Sequence changes in a minibinder against a DUF6457 domain-containing protein

The target is a DUF6457 domain-containing protein from Actinomycetes.

Target sequence: MSDHDSVLQAWVFEVSQELGLTVETDVETLLDLAGTAAHAVVRPAAPLTTFLAGAALAQGRTLEEVVAAVERVVAARDSSSPDPH

Starting binder sequence: MDDDDDDVDELLKIGDKLVDASIKEIKKNGAKNAKAMAVQSFISFYLGLYKFVLDDSDDDDDDDTEKKLEKVEKDFKKNLKKIIKAIEENKS

Computed backbone of the complex, before any changes:
């Protein structure tokens, strides 16, 4: 793990504690998901996808469920674009 | 004033709208029911925006990238304060 990833995980933990929340956030997985969305869709999809992931986690979904859902959407989009300009 | 700032500025504007929606949920459903969603989605958005800025510039040692990250951090702190205020005002 890079020092950068560790710093972000500590930041998330500290902010969550100040707000009185028990937030289990896997920063590495979220950043990987952001990269997946950016590559598969458009680069600005990265922050939008991680926003939706955070909302789903807060509703009780697991991060595994979120990743699988995003991968299914990406796969469906790749299958439906057989003719590139 | 450059084109690169427009992309980050547009995403920051989207972030402001998402924070506003989160605050509306806190006001509607109370902080106990909406706090986790608002905070967790807020933090996750800014993590993704941080990666967007780094990926937009392959080289993170230029001044333009640092200025974009400073904008993101400023906007993060501003909107965090708004969310905390909404939570405090809508406890229960």
């Amino acid at each position: 793990m890079s020092d950068h990833d560790s710093v972000l995980q500590a930041w998330v933990f500290e902010v969550s504690q100040e707000l009185g929340l028990t937030v289990e956030t896997d920063v590495e997985t979220l950043l990987d998901l952001a990269g997946t969305a950016a590559h598969a869709v458009v680069r600005p999809a990265a922050p939008l996808t991680t926003f939706l992931a955070g909302a789903a986690l807060a509703q009780g979904r697991t991060l595994e469920e979120v990743v699988a859902a995003v991968e299914r959407v990406v796969a469906a989009r790749d299958s439906s674009s057989p003719d590139p300009h | 004033m450059d084109d690169d700032d427009d992309d980050v500025d547009e995403l920051l504007k989207i972030g402001d709208k998402l924070v506003d929606a989160s605050i509306k949920e806190i006001k509607k459903n109370g902080a106990k029911n909406a706090k986790a969603m608002a905070v967790q989605s807020f933090i996750s958005f800014y993590l993704g925006l941080y990666k967007f800025v780094l990926d937009d510039s392959d080289d993170d040692d230029d001044d333009d990238t640092e200025k974009k990250l400073e904008k993101v951090e400023k906007d993060f702190k501003k909107n965090l304060k708004k969310i905390i205020k909404a939570i405090e005002e809508n406890k229960s």

All structures and binding effects described here are computed, not measured.

Mutant 1. D56E changes helix 2 of the starting binder, the first parent, where D56 forms a salt bridge with target R43. The change is predicted to have a neutral influence on binding, and the parent is kept. The longer E56 still touches R43 but loses the salt bridge, which suggests that this ion pair adds little here.

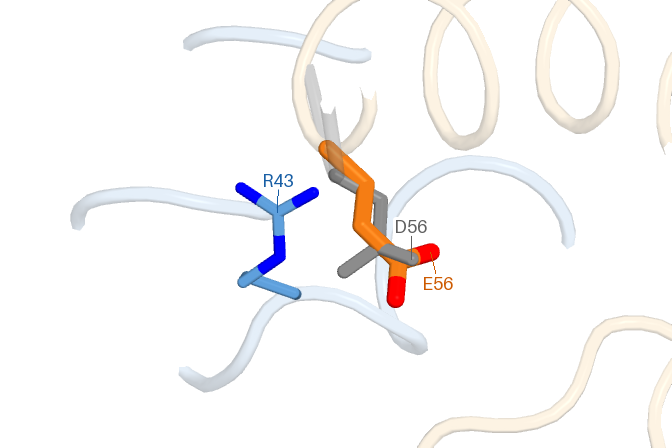
Binder change D56E near target R43, with the old side chain in gray, the new one in orange and the target in blue. These views use one predicted model apiece and draw its polar contacts as dashes; the text follows the consensus of the predictions, so the two can differ.

Mutant 2. A36Y enlarges a helix 2 alanine that only grazes target L21 and A58. The modelled result is a probable wash, and the change is not kept. Y36 rests on L21 and binder D4 gains a salt bridge with target R43, but binder K35 loses its hydrogen bond to the target L19 backbone. These and other gains and losses may cancel.

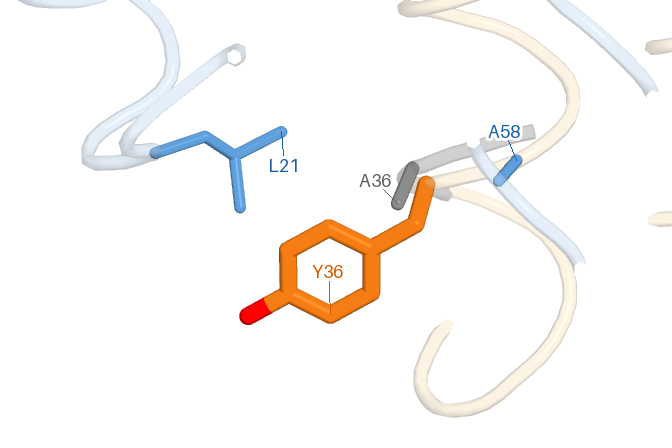
Binder change A36Y beside target L21 and A58.

Mutant 3. K51I replaces a helix 2 lysine that lies against target L31. With K51I applied, predicted binding is reduced, so lysine stays. The mutant cannot be placed reliably on the target, leaving no contacts to interpret. The site may need the charge or flexibility of lysine.

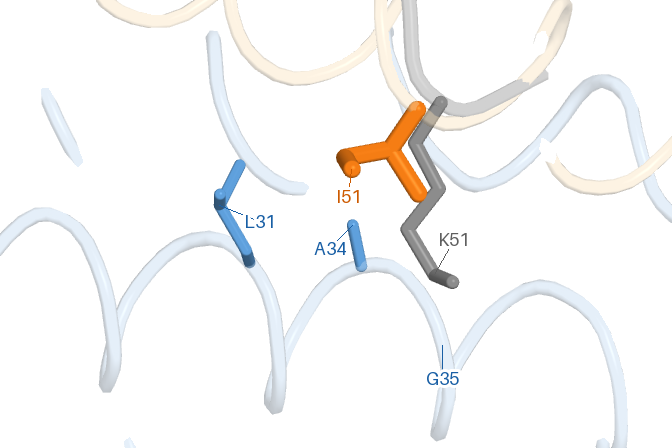
Binder change K51I with target L31, A34 and G35.

Mutant 4. L54F alters a helix 2 leucine in contact with target H4. The predicted affinity class is unaltered, and the parent stands. F54 makes no consistent contact with the target, so packing against H4 from here seems dispensable.

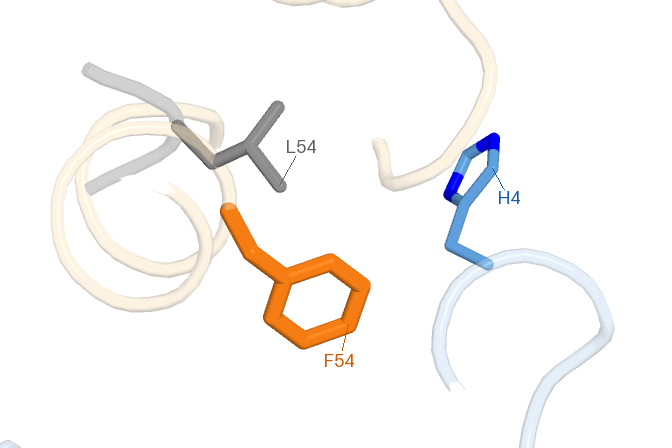
Binder change L54F near target H4.

Mutant 5. Y50H replaces a helix 2 tyrosine that touches target H4 and L8. Its computed influence on binding is neutral, and tyrosine is retained. H50 reaches the same residues, so the smaller ring apparently serves about as well.

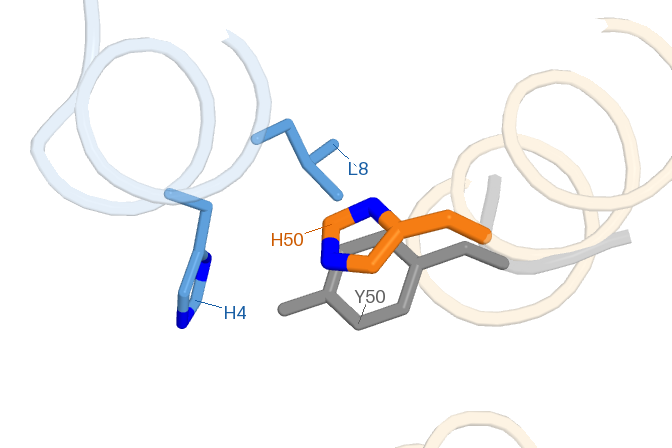
Binder change Y50H with target H4 and L8.

Mutant 6. A36E, V39L, S44F and F52M are made together in helix 2. In the parent, A36 grazes target L21 and A58, V39 touches target L19 and L21, S44 meets target T50, and F52 lies against target R43 and P44. S44 and F52 also make backbone hydrogen bonds, to T50 and R43 respectively. The prediction is a probable improvement, and this mutant becomes the parent. F44 keeps its hydrogen bond and spreads across target V23, T25, L30, T50, A53, G54 and L57. E36 touches L21, L39 keeps the valine's partners, and M52 retains only packing against R43. Filling a largely nonpolar pocket with phenylalanine is a plausible source of the gain, but no change is tested alone, so none can be credited.

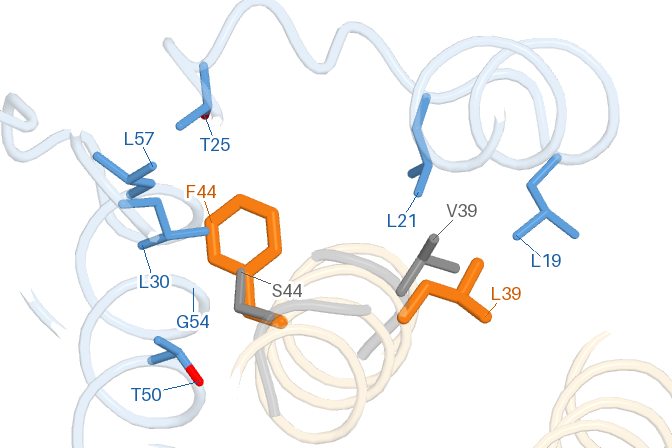
Binder changes S44F and V39L among target L19, L21, T25, L30, T50, G54 and L57.

Mutant 7. L54M changes the helix 2 leucine that still touches target H4 in the new parent. With L54M applied, binding is expected to be maintained, and the parent is unchanged. Like phenylalanine, methionine finds no lasting contact, again suggesting that this position contributes little.

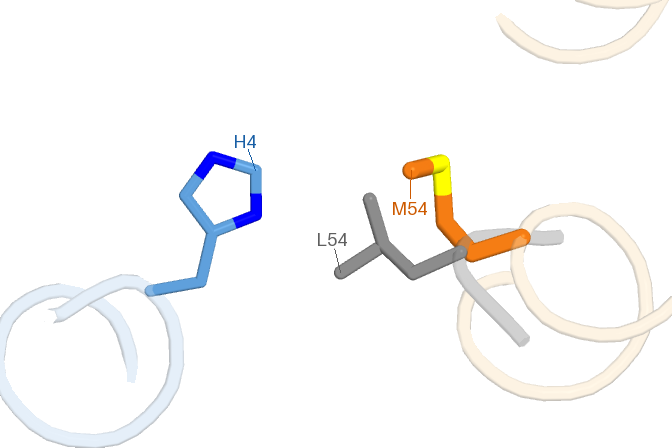
Binder change L54M near target H4.

Mutant 8. F45R replaces a helix 2 phenylalanine that sits against target P47 and F51. The predicted affinity class is compromised, and the change is dropped. R45 reaches both residues, but a charged group is probably a poorer partner for their nonpolar rings and is costly to remove from water.

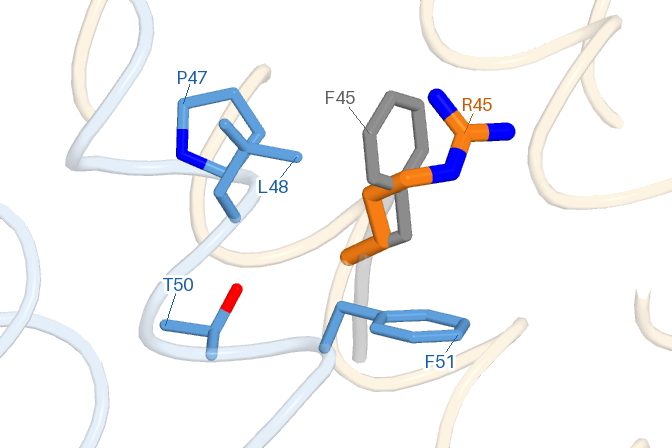
Binder change F45R with target P47, L48, T50 and F51.

Mutant 9. D4L changes a helix 1 aspartate that makes only glancing contact with target R43. The change is predicted to favor binding and is carried into the parent. L4 packs against R43, and further contacts form between binder D7 and target P44, binder L11 and target L48, and binder Y50 and target W11. Leucine may suit the aliphatic stem of the arginine better than an aspartate that forms no salt bridge with it.

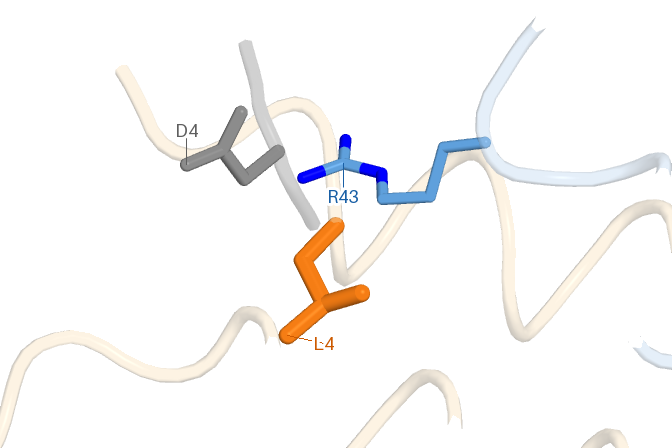
Binder change D4L beside target R43.

Mutant 10. L4F and L11F in helix 1 are combined with E36D and F44Y in helix 2. In the parent, L4 touches target R43, L11 touches target P44, P47 and L48, and E36 grazes target L21 and A58. F44 lies against target L30, T50 and G54, with a backbone hydrogen bond to T50. The computed result is a probable impairment, and a large one, so the parent is kept. No trustworthy model of the complex emerges. Crowding by the helix 1 rings or burial of the Y44 hydroxyl could be responsible, but the effects cannot be separated.

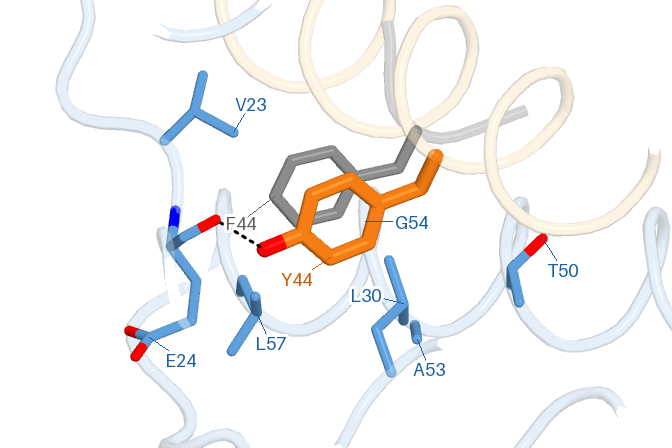
Binder change F44Y among target V23, E24, L30, T50, A53, G54 and L57.

Mutant 11. M37W replaces a helix 2 methionine lying along target A55, A58 and Q59. With M37W applied, modelled binding is reduced, and methionine stays. W37 keeps A55 and A58 but loses Q59, while binder Y50 parts from target W11. The rigid indole probably follows this helix surface less well than a flexible chain does.

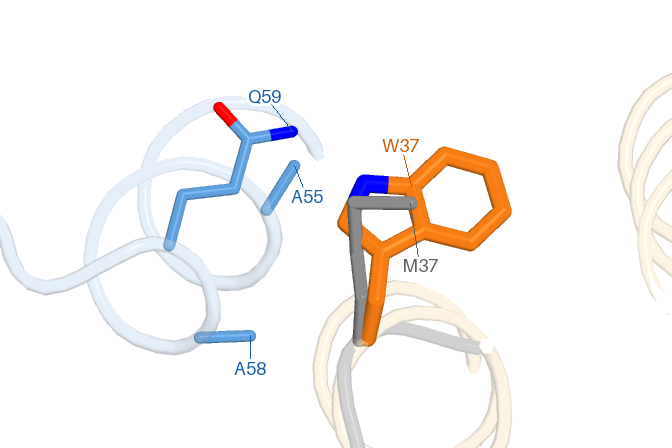
Binder change M37W with target A55, A58 and Q59.

Mutant 12. K51M replaces the helix 2 lysine, which in this parent forms a salt bridge with target D5 and touches target L8 and L31. The predicted affinity class is severely compromised, and the change is rejected. M51 keeps only L31. Both uncharged replacements at this position fare worse than lysine, which suggests that the positive charge matters and nonpolar packing cannot replace it.

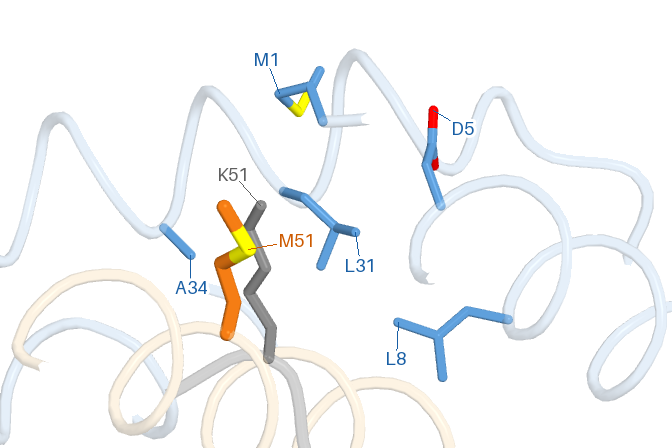
Binder change K51M with target M1, D5, L8, L31 and A34.

Mutant 13. E36Y changes the helix 2 glutamate that lightly brushes target L21 and A58. The change is predicted to disfavor binding strongly, and glutamate is retained. Y36 rests on L21, while binder I43 loses target V15 and binder Y50 loses target W11. Binder S41 trades packing against target A55 for a hydrogen bond to its backbone. Tyrosine is neutral relative to alanine in mutant 2, so the penalty may reflect the lost charge or the altered neighbors in this parent. The local contacts do not explain its size.

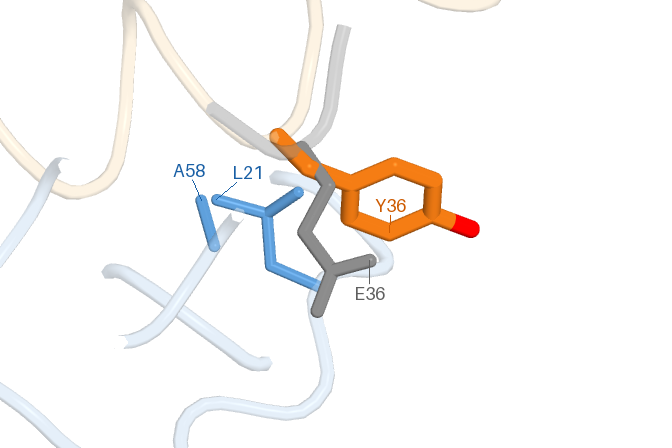
Binder change E36Y beside target L21 and A58.

Mutant 14. F45Y adds a hydroxyl to the helix 2 ring that contacts target P47 and F51. The prediction is a probable impairment, and the parent stands. Y45 keeps both partners, but binder D7, L11 and M37 lose target P44, L48 and Q59, respectively. Together with F45R, this suggests that the site prefers a side chain without a polar tip.

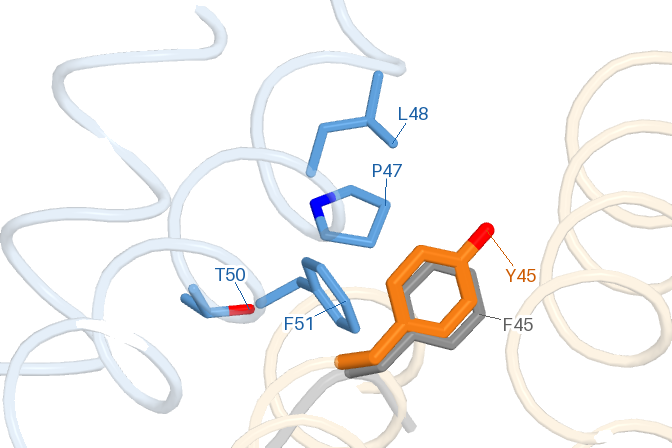
Binder change F45Y with target P47, L48, T50 and F51.

Mutant 15. F76Y alters a helix 3 phenylalanine that touches target W11 and V15. With F76Y applied, binding is expected to be reduced, so phenylalanine remains. Y76 has the same partners, and the contacts offer no clear cause. The hydroxyl may be poorly accommodated in these nonpolar surroundings.

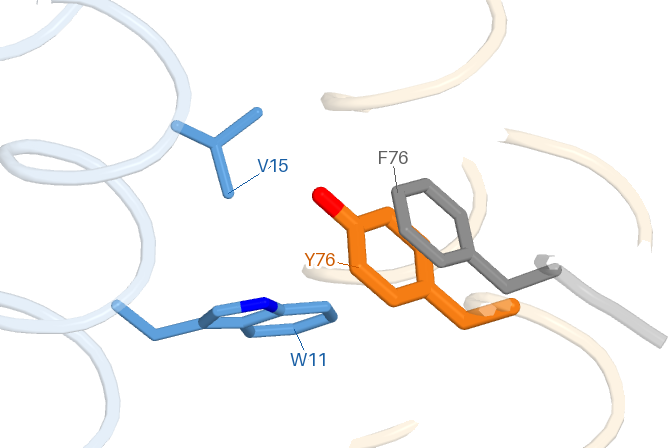
Binder change F76Y with target W11 and V15.

Mutant 16. L11A shortens a helix 1 leucine that contacts target P44, P47 and L48. The predicted affinity class is improved, and this mutant becomes the parent. A11 only skims P44 and P47, but binder D7 now reaches target R43, binder E10 reaches P44, and binder E36 reaches target L21. Binder M52 loses P47. A smaller side chain may let helix 1 settle more comfortably against R43 and P44, outweighing the lost packing.

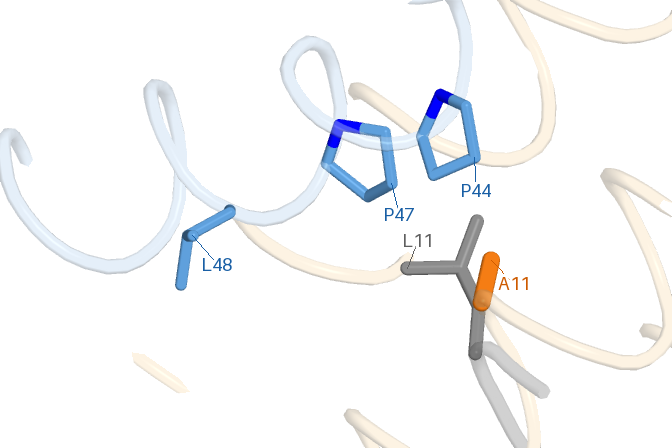
Binder change L11A with target P44, P47 and L48.

Mutant 17. M1S changes the binder's first residue, which lies in a loop and has no persistent target contact. The change is predicted to favor binding and is kept. S1 only just reaches target R43, and binder E36 loses its packing against target L21. A small polar residue may suit an exposed chain end, but the contacts do not account for the gain.

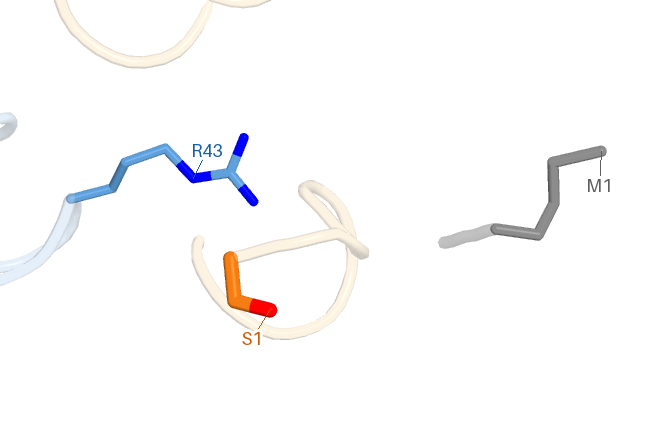
Binder change M1S near target R43, with the old binder superimposed on the new pose.

Mutant 17 is the best design overall, carrying M1S, D4L, L11A, A36E, V39L, S44F and F52M. It is predicted to bind far better than the starting binder, and its interface is modelled with confidence.

Final binder sequence: SDDLDDDVDEALKIGDKLVDASIKEIKKNGAKNAKEMALQSFIFFYLGLYKMVLDDSDDDDDDDTEKKLEKVEKDFKKNLKKIIKAIEENKS

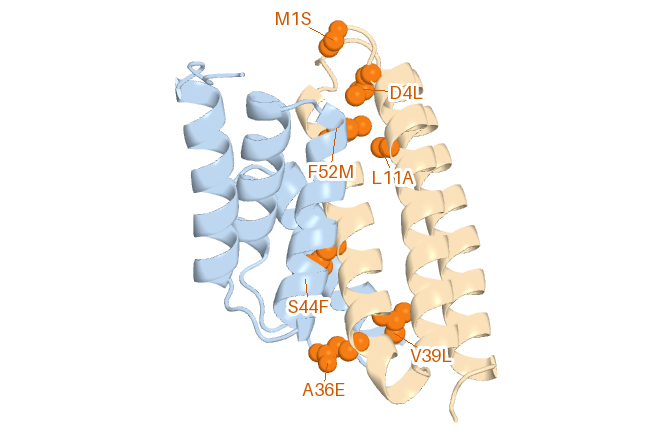
The final complex, with the target in pale blue, the binder in pale orange and side chains that differ from the start as orange spheres.

The predictions favor a binder that lays a largely nonpolar face of helix 2 against this target's helices. In the final model, binder F44 sits among target V12, V23, L30, T50 and G54, although its benefit is seen only alongside other changes. Binder F45 covers target P47, L48 and F51, and the flexible M37 follows target A55, A58 and Q59. Binder L39, I43 and L47 extend this face, with F76 of helix 3 against target W11. Binder position 51 favors lysine, which can pair with target D5 while packing against target L8 and L31. Near target R43 and P44, helix 1 does best with leucine at position 4 and a small residue at 11, and serine is preferred to methionine at the binder's start.

The predictions argue against polar or charged tips at binder position 45, a hydroxyl at 76, tryptophan at 37, nonpolar replacements at 51, and tyrosine in place of E36. Binder positions 50, 54 and 56 tolerate the changes tried but gain nothing from them.